Scientist: The target is an Amphi-Trp domain-containing protein from Halobacteria: MLRVTRRFRGLSLEQAMGYLESLGGERIGSNAIEGEGWRAELTAEKVPVGPSYRLTEVTITWTGEEDVLEPIVLRFRLKAFRAPG

The starting minibinder is: SEEMKKLQKKAIKLAREIVKKYPGIDNKNLKKMKKLLKDEDVEDPRELVNYLIDLVEENPEIIDENAEEIEEIMDLVGAIEGEEEEEEEEED

Colleague: Every structure and binding verdict here comes from computation, not experiment.

Scientist: Where does a mutant with E71N, E88V and E90R land relative to the starting binder?

Colleague: Above it in the predictions, so it becomes the working design. N71 hydrogen-bonds to target R77, which the glutamate only grazed. On the binder's strand, V88 trades target T5 for the hydrophobic L2 and V4, and R90 adds a salt bridge to target E66. Any of these could contribute.

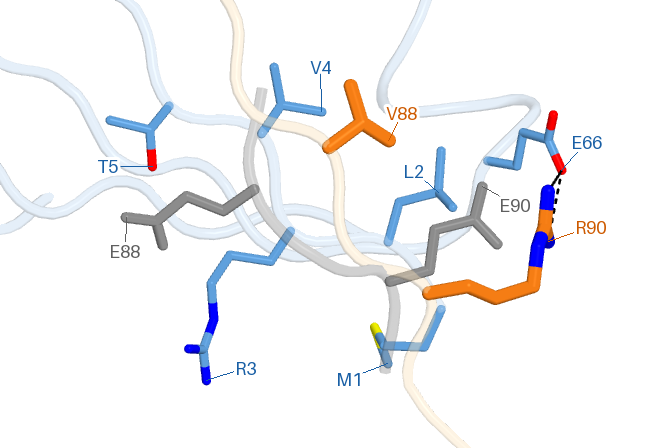
E88V and E90R near target L2, V4, T5 and E66, with old side chains gray, new ones orange and the target blue. These views use one predicted model apiece and draw its polar contacts as dashes; some don't hold up in repeat predictions, and the text doesn't count them.

Scientist: In the model, does N50Y tighten or loosen the complex?

Colleague: It tightens it, and we keep it. The asparagine in helix 3 hardly reached target F81, whereas tyrosine rests against it, and binder R46 and V49 join in. Covering that aromatic ring probably outweighs losing binder E57's salt bridge to target K79.

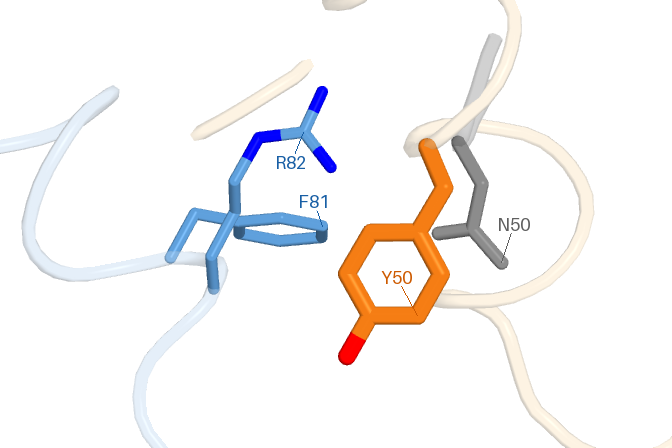
N50Y beside target F81 and R82.

Scientist: True or false: with A67F, the binder no longer binds as well as the working design.

Colleague: True, it is predicted to bind less well. Alanine in helix 4 only brushed target L74. Phenylalanine reaches both L74 and E70, but binder R46 loses its hydrogen bond to the backbone of target F81. The bulky ring may shift how the helices sit.

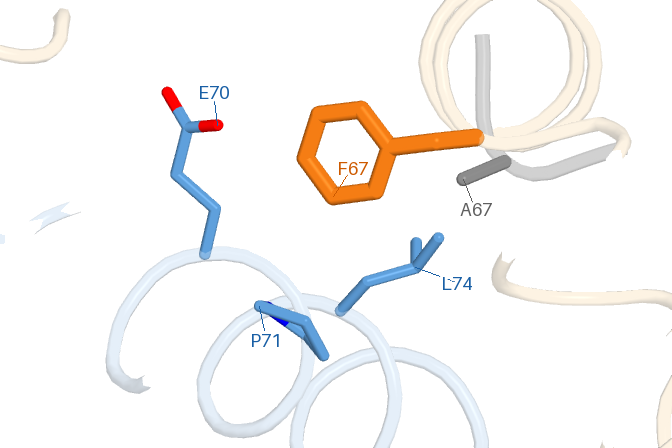
A67F near target E70, P71 and L74.

Scientist: Were the binder to carry D75L, E84K and R90K, how would it fare?

Colleague: Likely far worse, as the model finds no convincing placement for it. D75 formed salt bridges with target R6 and R77, E84 with R7, and R90 with E66. Removing acids beside so many arginines is a plausible cause, though the mutations can't be separated.

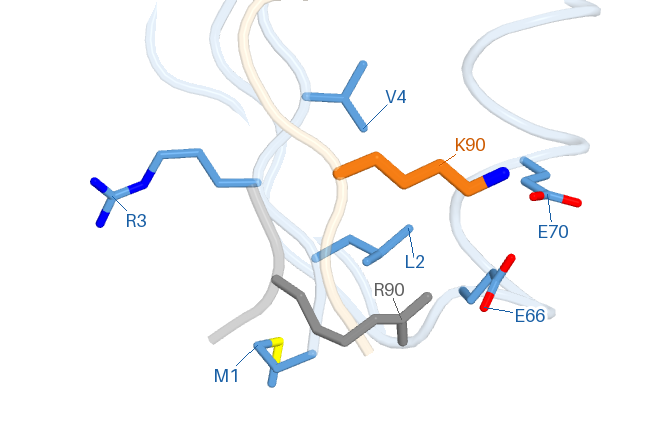
R90K, with the mutant laid onto the earlier design's pose, near target L2, V4, E66 and E70.

Scientist: With N71Y, would you call it a stronger or weaker binder?

Colleague: Much weaker, by prediction. Tyrosine keeps the contact with target L74 but drops the hydrogen bond to R77, and binder R46 lets go of target F81. This spot in helix 4 seems to suit a small polar side chain.

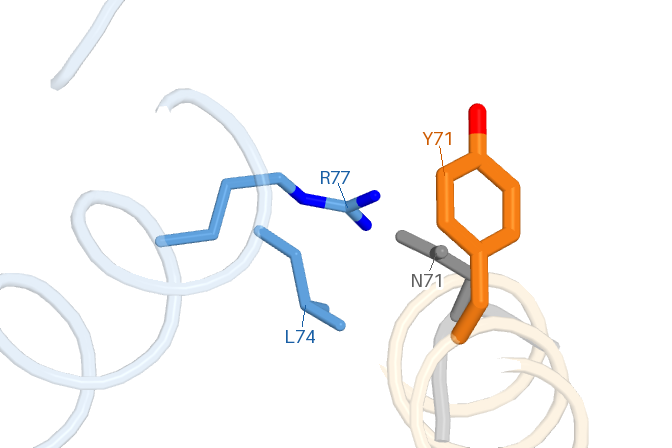
N71Y beside target L74 and R77.

Scientist: Is combining I53E, I63Y and V88Q expected to enhance or reduce affinity?

Colleague: Expected to reduce it sharply, with no reliable complex emerging. I53 lay against target L78 and F81, I63 against L74 and L78, and V88 against L2 and V4. Charged or polar replacements probably suit those greasy surfaces poorly.

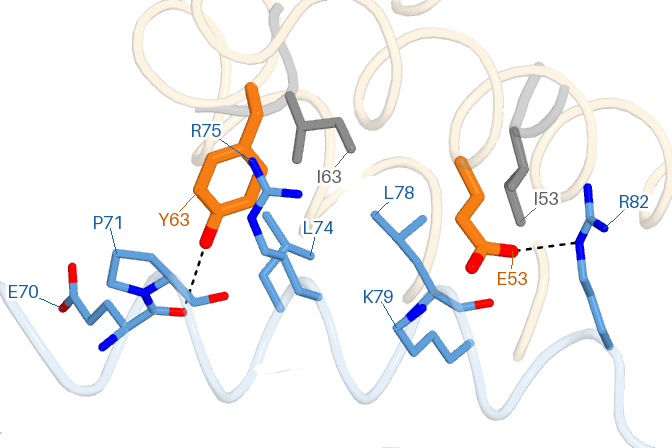
I53E and I63Y near target L74, R75, L78 and R82.

Scientist: Where does a mutant with V77A, G78N and E84G land against the working design?

Colleague: Above it in the model, and all three carry forward. A77 still touches target F81, while N78 makes only glancing contact. In the loop, G84 gives up a salt bridge to target R7 but pairs its backbone with R9, and binder E85 settles against target R6, F8 and R77. Glycine's flexibility may help the strand align, but its share is unknown.

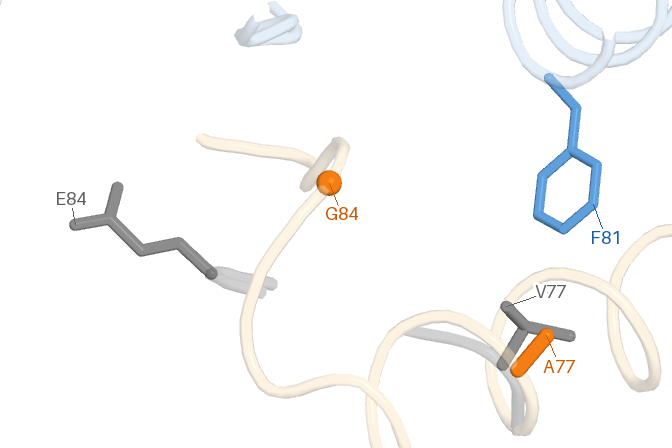
E84G and V77A, with the old binder laid onto the new pose and target F81 shown.

Scientist: Do E83G, E87S and D92Q tighten or loosen the modelled complex?

Colleague: Neither, so the working design stays. S87 loses the salt bridge to target R6, Q92 gains a hydrogen bond to target E66, and E83 had little contact to lose. These changes may cancel, or each may matter little.

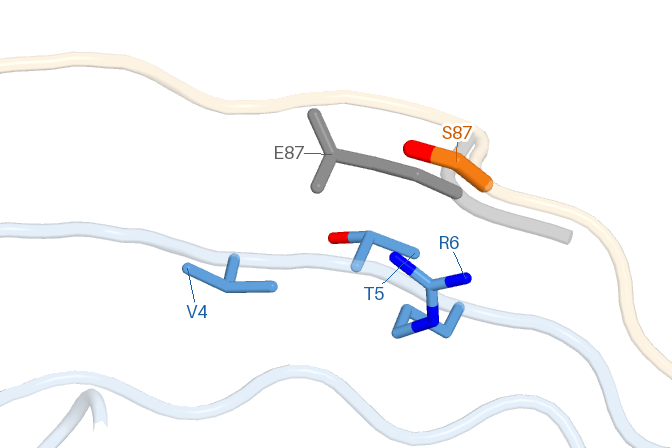
E87S beside target V4, T5 and R6.

Scientist: True or false: with A67V, the binder no longer binds as well.

Colleague: False; it is predicted to bind better, and we adopt it. Valine nestles against target E70, P71 and L74. It seems large enough to fill space that alanine left empty, without the bulk of phenylalanine.

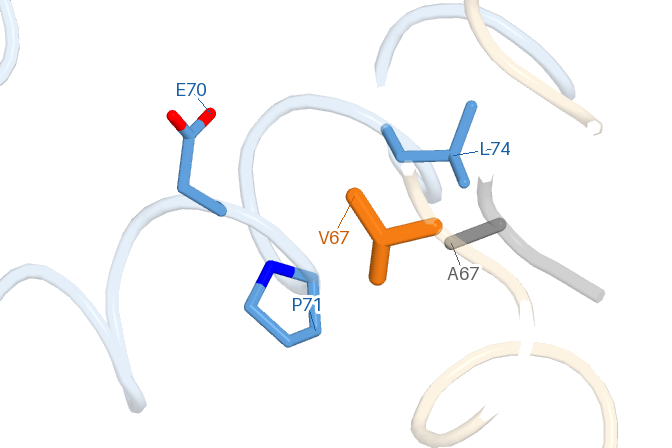
A67V against target E70, P71 and L74.

Scientist: Were the binder to carry V88P, how would it fare?

Colleague: Likely worse. By now V88 lies along target T5, R6 and R7, with a backbone hydrogen bond to T5. Proline retains only the R6 contact, and binder E86 loses its backbone bond to target R7. Lacking an amide hydrogen, proline probably interrupts the pairing of the strands.

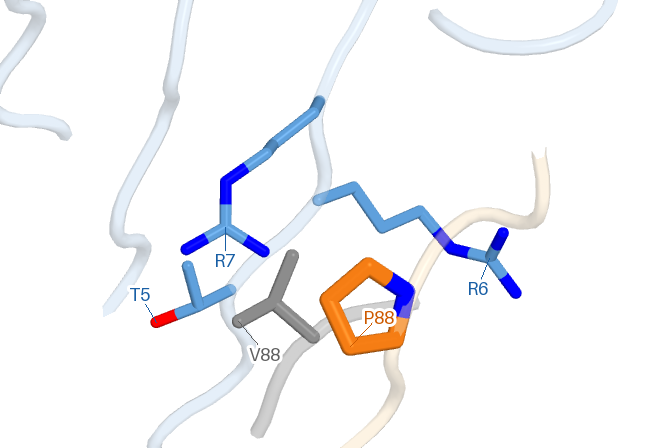
V88P beside target T5, R6 and R7.

Scientist: Would V88E, R90E and D92Q together make a stronger or weaker binder?

Colleague: Weaker, the model says. E88 and E90 only skim the target's strand, R90's salt bridge, by now to target E70, disappears, and binder E89 and E91 lose backbone bonds. Q92 stays peripheral. Extra acid evidently doesn't guarantee a better fit to an arginine-rich strand.

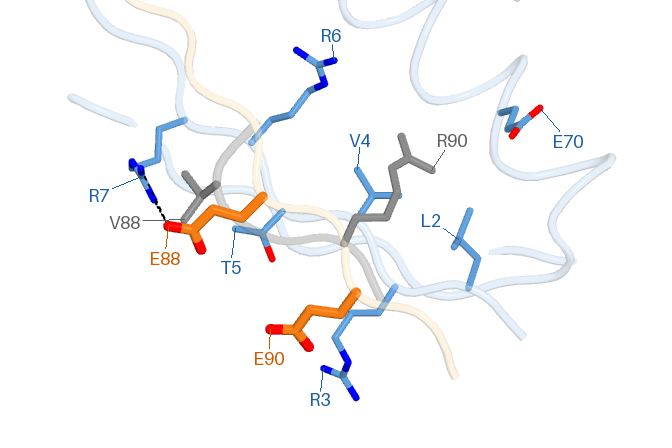
V88E and R90E along target L2 to R7, with E70 nearby.

Scientist: Is E81L expected to enhance or reduce affinity?

Colleague: Expected to do neither, and we leave it out. Leucine in helix 4 meets target F81, which the glutamate hardly did, but binder R46 loses its hydrogen bond to that residue's backbone. The gain and loss may offset each other.

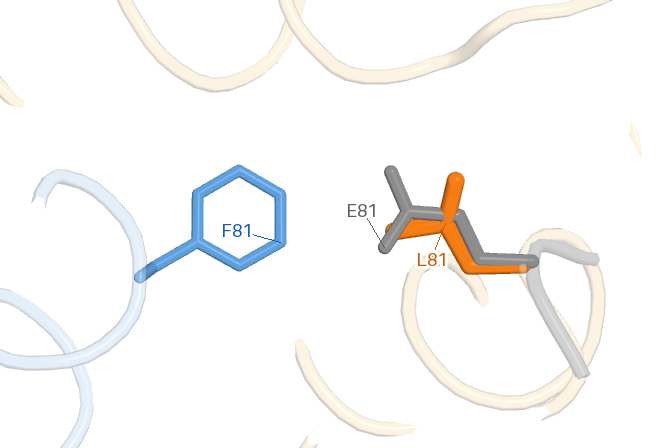
Binder E81L beside target F81.

Scientist: Where does the I53V mutant land?

Colleague: Far below the working design in the predictions. Valine in helix 3 still touches target L78 and R82 but no longer reaches F81. Farther off, binder G84 and E85 lose contacts with the target's strand. Isoleucine's extra carbon appears to help seat the whole interface.

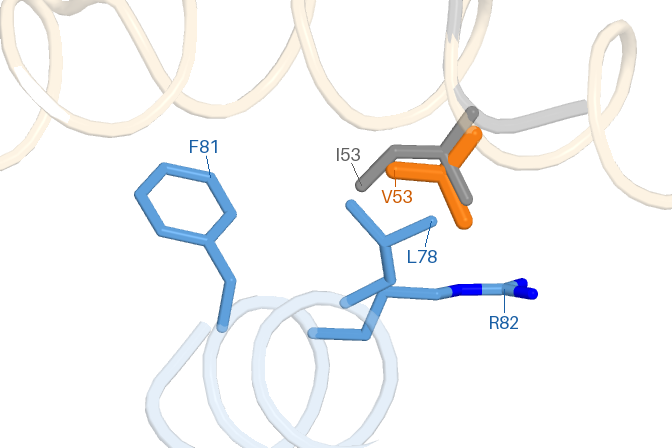
I53V near target L78, F81 and R82.

Scientist: In the model, does N71R tighten or loosen the complex?

Colleague: It loosens it. The hydrogen bond from position 71 to target R77 goes, although binder N78 picks one up, and G84 unpairs from target R9. Like tyrosine, arginine may be too large here, and it also brings positive charge toward R77.

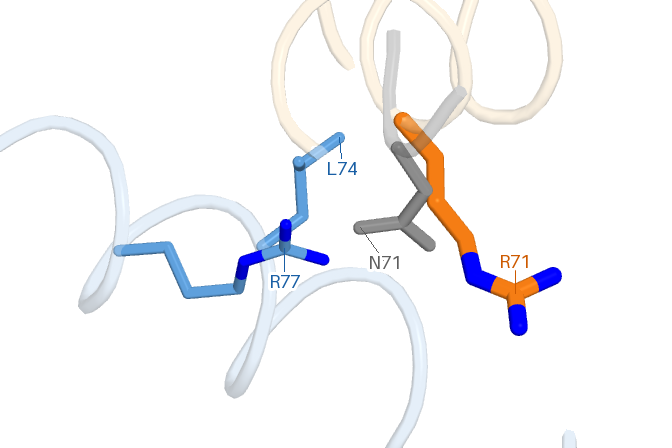
N71R near target L74 and R77.

Scientist: True or false: with E87R, the binder no longer binds as well.

Colleague: False; it is predicted to bind about as well, though we keep E87. A salt bridge to target R6 becomes a close approach of like charges, while binder R90 gains a bridge to target E66. Together with the serine mutant, this suggests E87's bridge is dispensable.

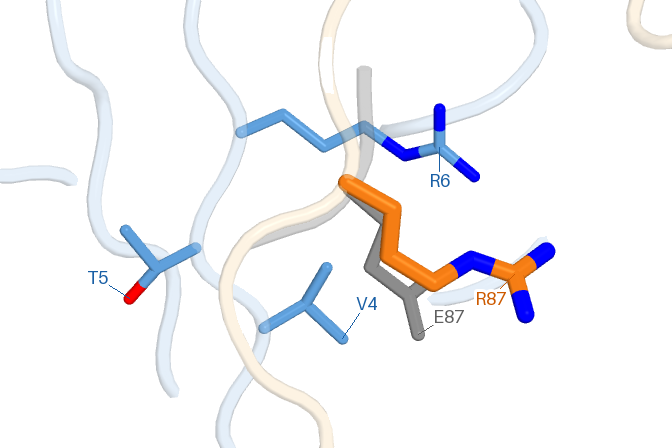
E87R beside target V4, T5 and R6.

Scientist: How would a binder carrying D54S, D75Y and E85D fare?

Colleague: Likely far worse. D85 preserves the glutamate's contacts, but S54 and Y75 lose salt bridges to target R82 and R77, and binder Y50 comes away from target F81. The lost helical acids are the likelier culprits, though neither is tested alone.

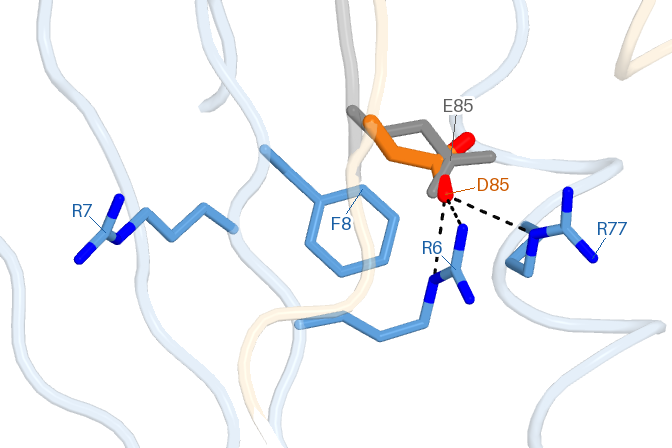
E85D among target R6, R7, F8 and R77.

Scientist: Would N71Q, M74L and N78P make it stronger or weaker?

Colleague: Much weaker, as computed. Q71 touches target L74 but misses the hydrogen bond to R77. Binder L74 keeps target L78 but loses F81, which methionine reached. P78 makes no lasting contact and may distort helix 4. The blame could lie with any of them.

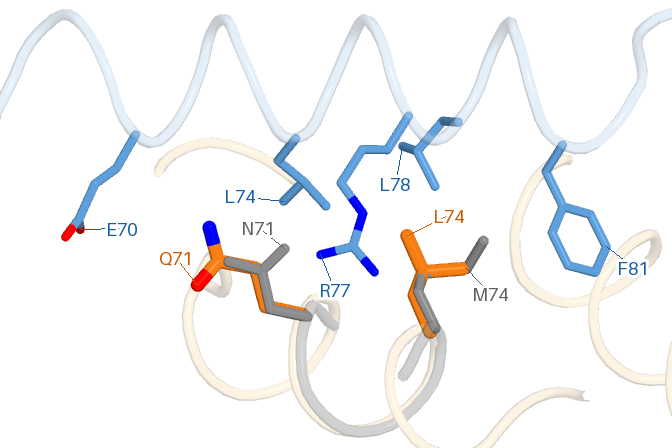
M74L and N71Q near target L74, R77, L78 and F81.

Scientist: Is I63M expected to enhance or reduce affinity?

Colleague: Expected to reduce it greatly. Methionine in helix 4 keeps target R75 and L78 but loses L74. The branched isoleucine may fit more snugly, although so modest a contact change doesn't fully explain the drop.

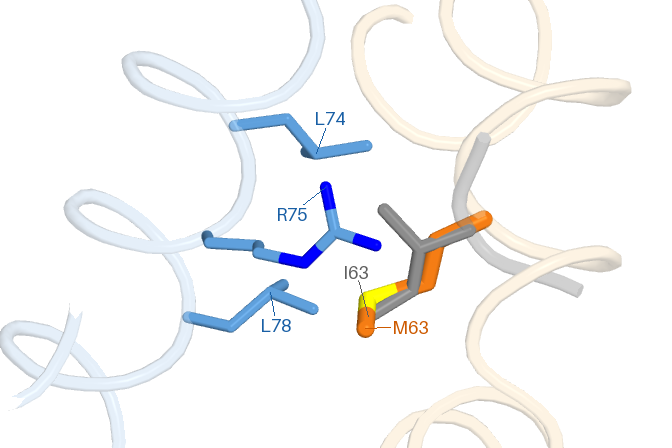
I63M near target L74, R75 and L78.

Scientist: Where does a mutant with Y50N, E86H and E91V land?

Colleague: Far below the working design, by prediction. N50 hydrogen-bonds to target R82, but it leaves F81, as do binder R46 and V49. H86 loses the salt bridge and backbone bond to target R7, and V91's backbone pairing moves from target R3 to M1. Reversing the helpful N50Y probably hurts, and the strand changes may too.

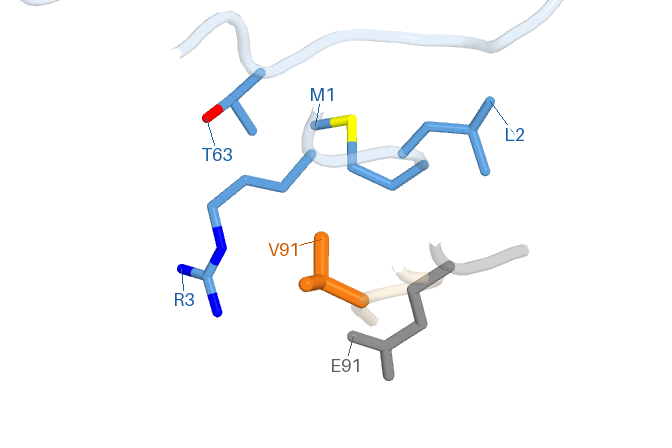
E91V, with the old binder laid onto the new pose, near target M1, L2 and R3.

Scientist: Which design is best overall?

Colleague: The working design, with N50Y, A67V, E71N, V77A, G78N, E84G, E88V and E90R. It is predicted to bind far better than the start, with a confidently modelled interface: SEEMKKLQKKAIKLAREIVKKYPGIDNKNLKKMKKLLKDEDVEDPRELVYYLIDLVEENPEIIDENVEEINEIMDLANAIEGEGEEEVERED

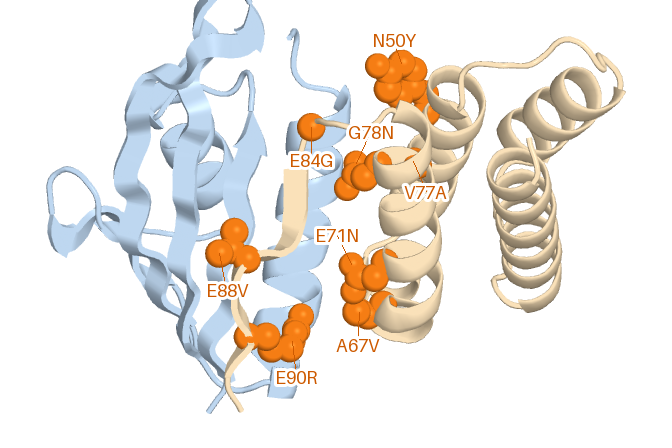
The final complex, with the target pale blue, the binder pale orange and side chains that differ from the start as orange spheres.

Scientist: So what does this target want from a binder?

Colleague: The predictions favor well-fitted hydrophobic cover for target L74, L78 and F81. On the binder, that means an aromatic at 50, isoleucines at 53 and 63, a compact valine at 67 and probably methionine at 74. Around that patch, they favor a small hydrogen-bonding asparagine at 71 and acids at 54, 75 and 85 facing target R82, R77 and R6, though the support for those acids is indirect.

They also favor a binder strand paired backbone to backbone along target R3 to R9. The best design uses glycine at 84, valine at 88 and arginine at 90 there, while 87 tolerates even a reversed charge. The changes to avoid are bulky side chains at 67 or 71, proline in the strand, glutamates at 88 and 90 together, and swaps at 53 or 63, where even conservative ones are predicted to cost heavily.